The target was the N-terminal laminin G-like domain of the human collagen XXI alpha-1 chain (UniProt Q96P44). Its site comprised several strands and adjoining loops, mixing hydrophobic and charged side chains.

Target sequence: GFDILLGLDVNKKVKKRIQLSPKKIKGYEVTSKVDLSELTSNVFPEGLPPSYVFVSTQRFKVKKIWDLWRILTIDGRPQIAVTLNGVDKILLFTTTSVINGSQVVTFANPQVKTLFDEGWHQIRLLVTEQDVTLYIDDQQIENKPLHPVLGILINGQTQIGKYSGKEETVQFDVQKLRIYCDP

Starting nanobody sequence: EVQLVESGGGVVQPGGSLRLSCAASGFTFSDYRLYWYRQAAGIERELIASIYSGGSTNYVDSVKGRFTISRDNSENTMYLQMNSLRAEDTGLYYCARVEYTYTSGTYTYFDYWGQGTLVTVSS

Computed backbone of the complex, before any changes:
Amino acid sequence: GFDILLGLDVNKKVKKRIQLSPKKIKGYEVTSKVDLSELTSNVFPEGLPPSYVFVSTQRFKVKKIWDLWRILTIDGRPQIAVTLNGVDKILLFTTTSVINGSQVVTFANPQVKTLFDEGWHQIRLLVTEQDVTLYIDDQQIENKPLHPVLGILINGQTQIGKYSGKEETVQFDVQKLRIYCDP
Amino acid sequence: EVQLVESGGGVVQPGGSLRLSCAASGFTFSDYRLYWYRQAAGIERELIASIYSGGSTNYVDSVKGRFTISRDNSENTMYLQMNSLRAEDTGLYYCARVEYTYTSGTYTYFDYWGQGTLVTVSS
């Protein structure tokens, strides 16, 4: 597995911490002054397998469209993205595709609106060669088909917490952001 | 209004060096990724280097180790230091601001370009 927070040196770049329990400090308060970016070759030196699980635990007040996690090509185009659309209160998953280079899966089930209540929520995306399944707070929300994927190019940047299409960092709190590649 | 103005092009011998500048205005410079592209006669524009708002850089293989992209956010200026120049580096060099937005289930891409500065590598 890959710890994306570790791969982007969040513990060194983000000074503000969040107390989660009396004995445990496990969260990071990300401010707009922080740049959470790293060369993809440093985070995912062998790329990503076609099947994996993305898991994140976050809370946010943002009402705009932002990328919780994205992997960009060298020319700045998204290959993979987990996007929180605060305008419509939906979740988007972008990945590669043999058909058009990329594909976007929209999760607009009414239960997705729960993510936007300013509370802590866990997002889990189970990505297979054939489909992607969204879980929120351990409940399966929706399964959607995928066209066959391509491997990712690792010559660009991996980023977390950015407004869609921009380099400005989103203010949000994060506890966990991981990729699991084991079958 | 977004404006990008390149300068620093000229004639140089193989093995020589040049430094290009891109002066930017009309936007908050530090918030954006910036790019250098080049175009040789009869060829499509090609990406050569990029620099992210936080200073991270990427290069295409043909210029790695020879070119260095940098930025000075206080001067709203991006630079391209070109060393060990070769005849195939001849072309019109553009700075660019490339961005995207998500609308209606797809990505829409926006490109802002300067007018270019000519680099000629010849003996």

All structures and binding outcomes were computed, and none was measured experimentally. Numbering runs sequentially along each chain, without an antibody scheme, and residues belong to the nanobody unless labelled as the target's.

The first candidate, Arg33Tyr in CDR1, was predicted to bind more weakly than the starting parent. Arg33 had formed a salt bridge with target Glu167, despite lying near the like charge of target Arg70. The variant could not be placed reliably, possibly because a rigid ring fitted poorly here.

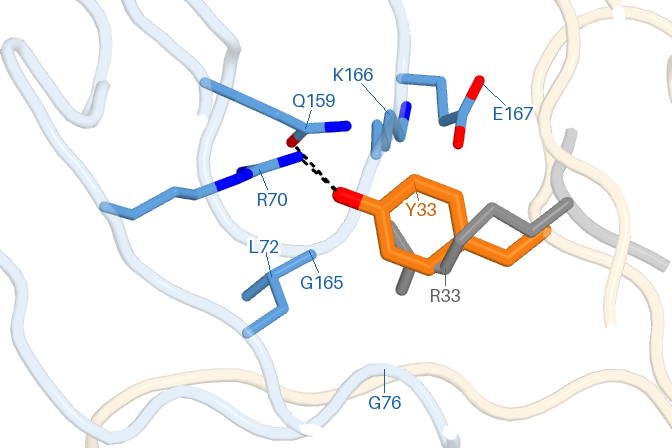
Arg33Tyr, with the old side chain gray, the new one orange and target residues, including Arg70 and Glu167, blue. Each close-up shows one of several predicted models, with close polar atoms joined by dashes; some don't hold up in repeat predictions, and the text doesn't count them.

Asn58Tyr in CDR2 underperformed in silico. Asn58 had rested against target Ile74 and hydrogen-bonded to target Gln157 and the target Asn155 backbone. Losing those bonds without compensation may have been costly, but no dependable pose emerged to show this.

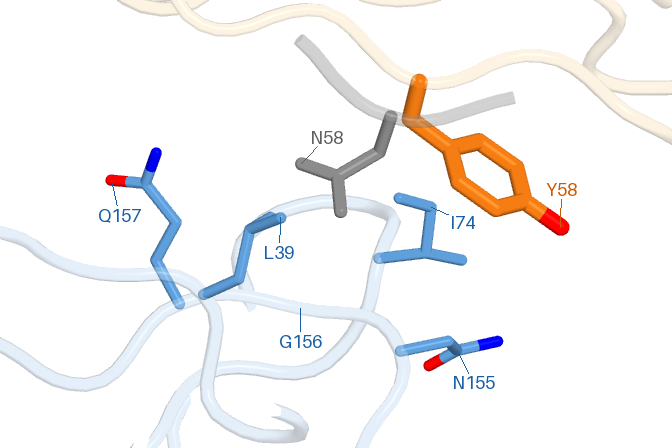
Asn58Tyr beside target Ile74, Asn155 and Gln157.

Arg33Ala + Thr101Asp + Thr103Val + Thr106Ser + Thr108Glu raised predicted affinity and became the parent. Ala33 still touched target Glu167, and Tyr32 gained contact with target Lys166. None of the substituted CDR3 positions made lasting contact, so relief of repulsion from target Arg70 was a plausible explanation, though it was not isolated.

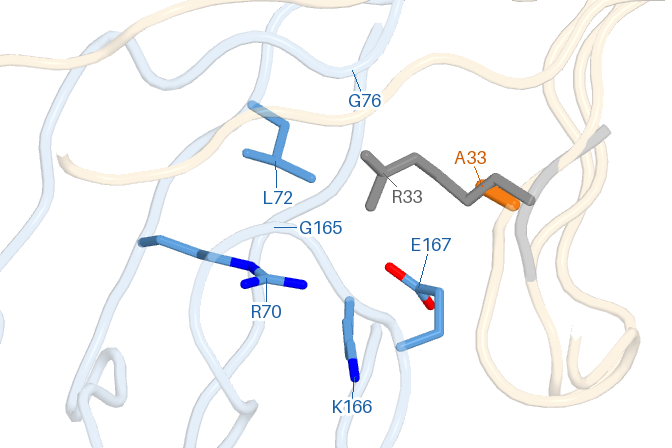
Arg33Ala near target Arg70, Lys166 and Glu167.

Ser50Thr + Ser104Trp was computed to be unfavorable. In CDR2, Thr50 gained a hydrogen bond to the target Ile74 backbone, but Gly54 and Asn58 lost theirs to target Asp35 and Gln157, respectively. The branched threonine may have disturbed the loop, while Trp104 in CDR3 found no stable partner.

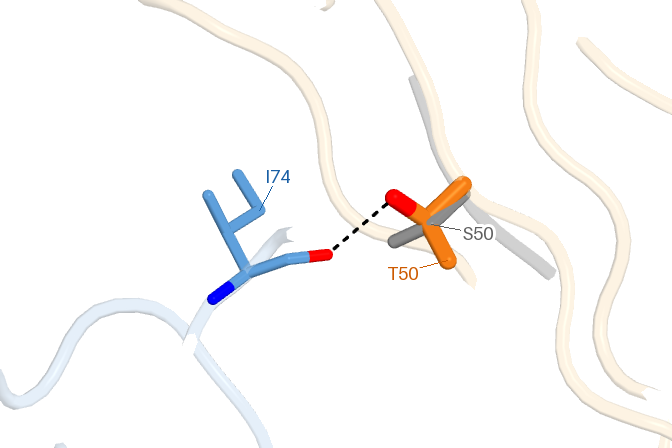
Ser50Thr next to target Ile74.

Tyr102Phe + Ser104Trp in CDR3 was slightly less likely to bind, by the model. Without its hydroxyl, the ring stayed on target Leu92 and exchanged target Ile65 for target Val104. Trp104 again engaged nothing consistently, and the contacts left the small decline unexplained.

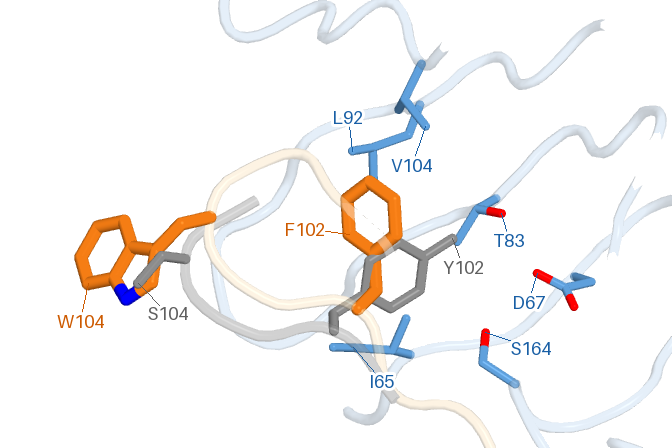
Tyr102Phe + Ser104Trp with target Ile65, Leu92 and Val104.

Ala33Ser + Ser50Ala + Tyr109Thr was predicted to bind far more tightly and was carried forward. Ala50 lay against target Ile74, which serine had only grazed. In the shifted pose, Tyr35 and framework Tyr37 hydrogen-bonded to target Asp75, and Tyr52 to the target Ile74 backbone. Positions 33 and 109 released target Glu167 and Arg77, and Asp31 moved away from the like-charged target Glu168. A closer fit to the target's Ile74–Asp75 loop probably outweighed the lost contacts.

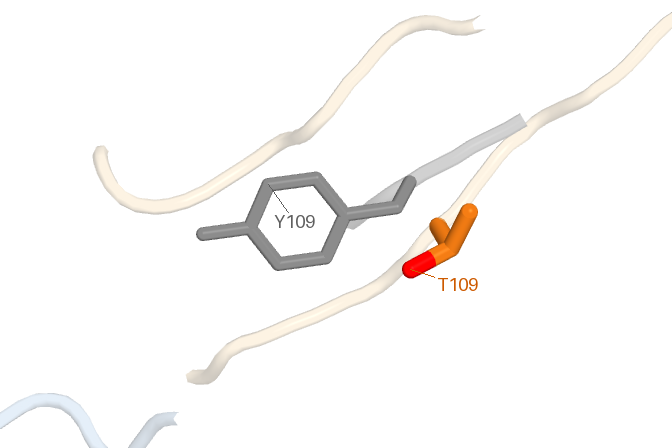
Tyr109Thr, with the old binder superimposed on the new pose.

Asp31Ser + Ser56His left predicted affinity essentially unchanged, and the parent was retained. Both positions acquired contacts, Ser31 with target Glu168 and His56 with target Leu39. However, the pose moved, Tyr35 lost its bond to target Asp75, and Tyr100 left target Gly76 and Arg77, suggesting that gains and losses cancelled.

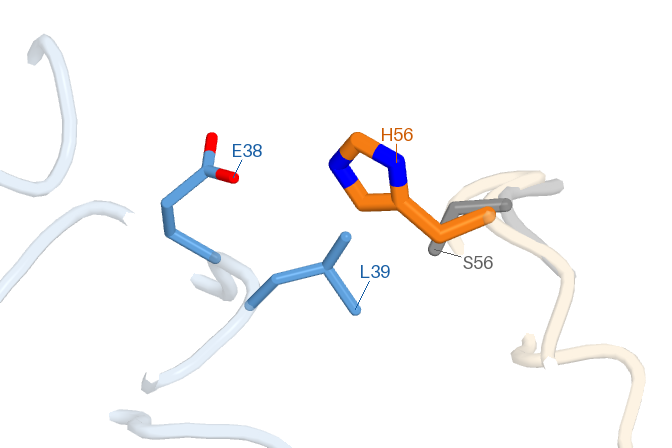
Ser56His near target Glu38 and Leu39, with the old binder overlaid on the new pose.

Tyr35Lys in CDR1 was computed to be strongly unfavorable. Tyr35 had lain against target Asp75 and bonded to its backbone. Lysine offered a complementary charge but gave no reliable pose, implying that charge could not replace the ring and hydroxyl.

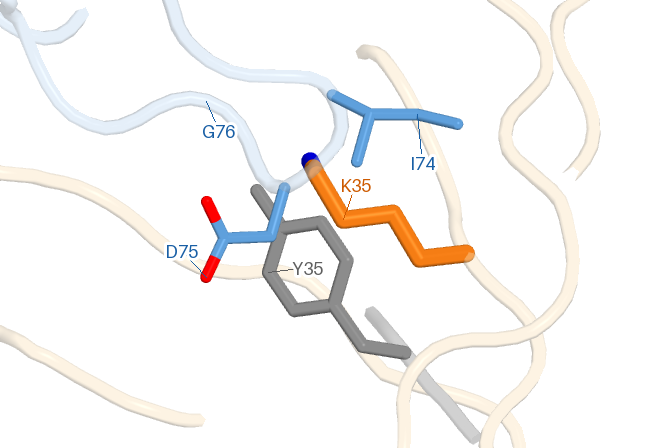
Tyr35Lys beside target Ile74, Asp75 and Gly76.

Val98Lys + Ser106Thr in CDR3 lowered predicted affinity. Unlike valine, Lys98 reached the target, forming a salt bridge with its Asp75 but also approaching its positive Arg77. Position 106 lost a glancing contact with target Val104. The accompanying shift separated framework Leu47 from target Asp75 and broke the Tyr35 bond there, which may have outweighed the new bridge.

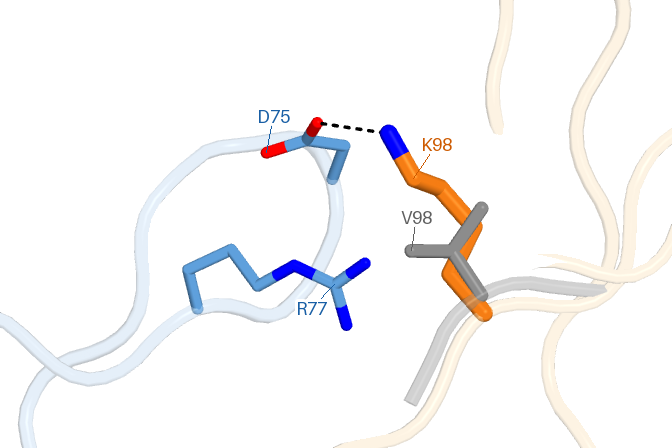
Val98Lys with target Asp75 and Arg77, the old binder overlaid on the new pose.

Ser33Ala + Ala50Ser + Thr109Trp underperformed the parent in silico. Trp109 added contact with target Gly76 and Arg77, and Ala33 regained target Glu167, but Ser50 only brushed target Ile74. Tyr35, Tyr37 and Tyr52 lost their hydrogen bonds to that target loop, the likely cost.

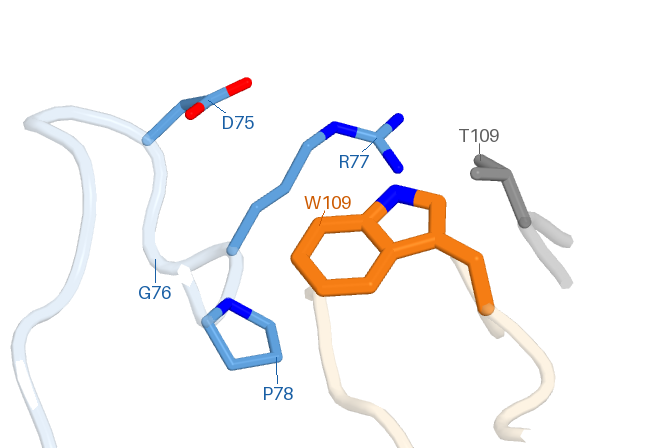
Thr109Trp near target Gly76, Arg77 and Pro78.

Ser33Ala + Ala50Ser + Ser104Trp was predicted to bind slightly more weakly. Trp104 remained unengaged, and the same tyrosine bonds disappeared although Thr109 was kept. This suggested that Ser33, Ala50 or both supported those bonds.

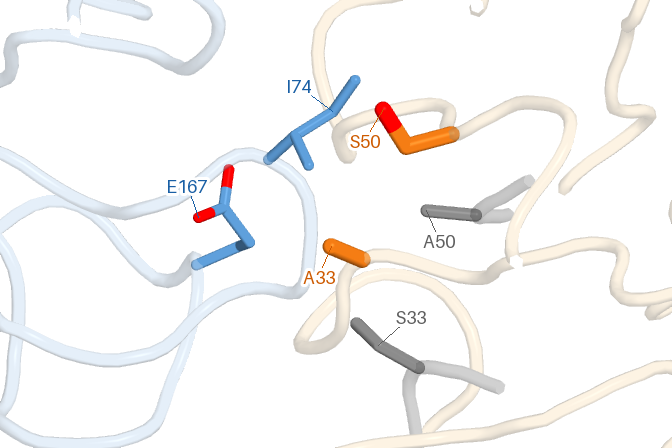
Ser33Ala + Ala50Ser with target Glu167 and Ile74.

Asp31Ser + Val98Lys was computed to be favorable and became the parent. Position 31 had no persistent contact before or after, while Lys98 settled against target Asp75 and Tyr100 bonded to that residue's backbone. This time lysine avoided target Arg77 and the pose held, so its value apparently depended on the accompanying substitution.

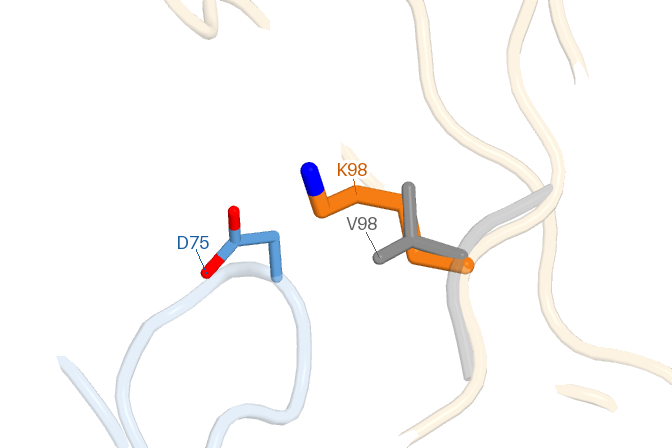
Val98Lys against target Asp75.

With Tyr100Met + Tyr102Lys in CDR3, predicted affinity was far lower. Tyr100 had covered target Gly76 to Pro78, and Tyr102 had bonded to target Asp67 while contacting target Pro78, Ala81 and Thr94. Met100 preserved some packing, but Lys102 lay by target Ile65, Thr83 and Ser164, and the shifted pose lost the tyrosine bonds to target Asp75. Flexible chains seemed poor replacements for this aromatic pair.

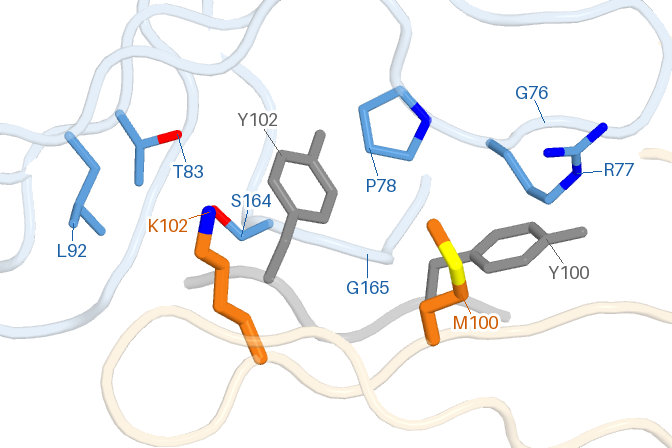
Tyr100Met + Tyr102Lys near target Pro78, Thr83 and Gly165, with the old binder overlaid on the new pose.

Gly54Ser + Ser56Tyr + Asn58Tyr in CDR2 slightly outperformed the parent in silico and replaced it. Two idle positions became engaged: Ser54 hydrogen-bonded to target Gln157, and Tyr56 to target Glu38 and Asn42 while covering target Leu39. Tyr58 kept contact with target Ile74 but lost the bond to target Asn155. The pose shifted, bringing Tyr32 onto target Lys166 to Glu168 and breaking the Tyr35 and Tyr37 bonds to target Asp75. The new contacts may have compensated for Asn58Tyr, which had fared worse alone in the starting design.

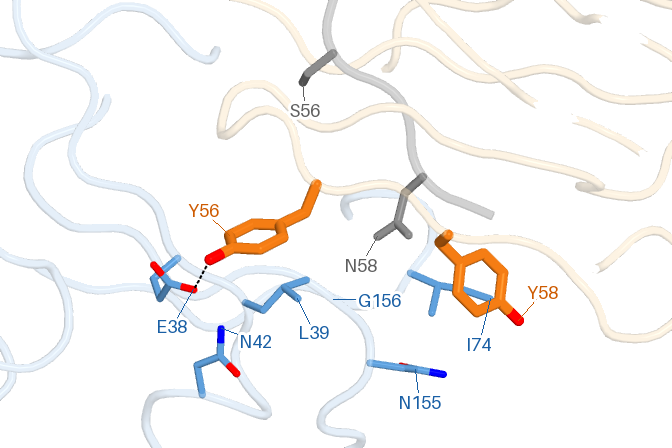
Ser56Tyr + Asn58Tyr with target Glu38, Leu39, Asn42 and Ile74.

Tyr32Gln + Tyr56Arg + Gly105Tyr + Thr109Gln + Asp111Tyr was much less likely to bind, by the model. It removed the contacting rings at 32 and 56, enlarged a glycine beside target Val104, and replaced two partners of target Arg77, including the salt-bridging Asp111. With no trustworthy pose, the loss could not be apportioned.

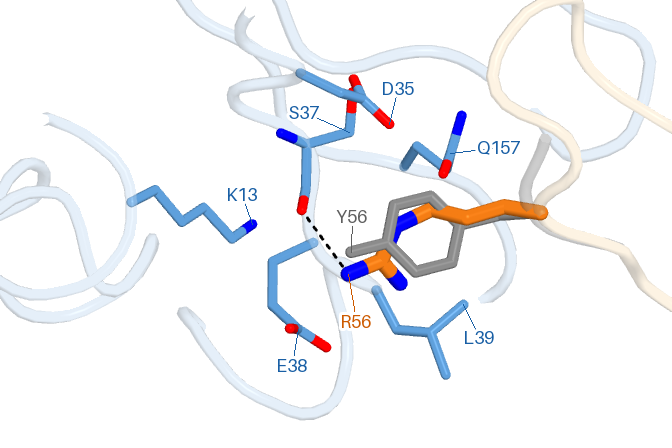
Tyr56Arg near target Glu38 and Leu39, with the old binder overlaid on the new pose.

Tyr56His + Asp101Lys + Ser104Pro + Ser106Thr + Tyr112Leu was predicted to bind more tightly and was kept. His56 preserved the bond to target Glu38 and the contact with target Leu39. Thr106 skimmed target Ser102 and Val104, while the other substituted positions lacked stable contacts. Lys98 gained a bond to the target Asp75 backbone, and Tyr107 left target Thr94. Proline may have stiffened CDR3, but the contacts identified no single cause.

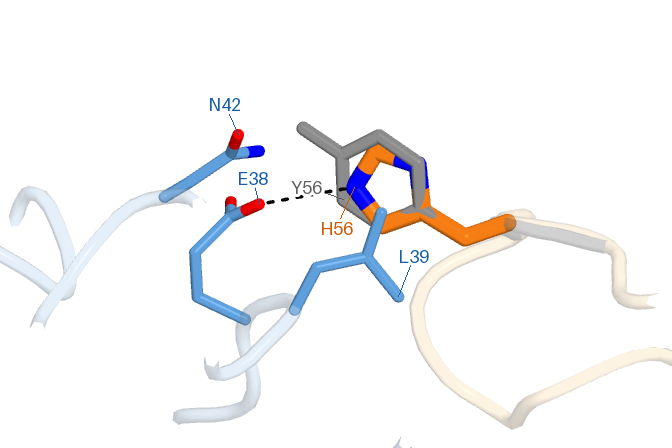
Tyr56His beside target Glu38, Leu39 and Asn42.

This candidate was the best overall, with a confidently modelled interface and far higher predicted affinity than the starting nanobody.

Final sequence: EVQLVESGGGVVQPGGSLRLSCAASGFTFSSYSLYWYRQAAGIERELIAAIYSSGHTYYVDSVKGRFTISRDNSENTMYLQMNSLRAEDTGLYYCARKEYKYVPGTYETFDLWGQGTLVTVSS

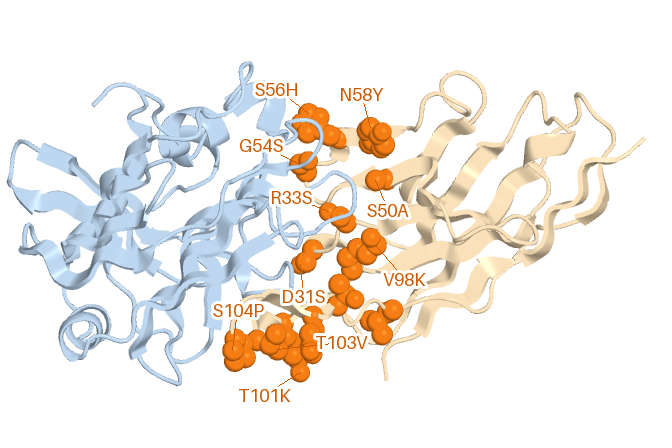
The final complex, with the target pale blue, the binder pale orange and side chains differing from the start as orange spheres.

Overall, the predictions favored a binder that enclosed the target's Ile74–Pro78 loop. Leu47, Tyr52 and Tyr58 met target Ile74, Tyr35 and Lys98 held target Asp75, and acidic Asp111 paired with target Arg77. Aromatic residues at 100 and 102 covered target Pro78, Leu92 and Val104, while Tyr32 and Glu99 engaged the target's Lys166–Glu168 stretch. The preferred combinations had small side chains at 33 and 50, serine and alanine respectively, with serine at 54 and a hydrogen-bonding ring at 56. The predictions disfavored tyrosine at 33, lysine at 35 and joint replacement of the rings at 100 and 102 with flexible chains, and no candidate with tryptophan at 104 improved on its parent.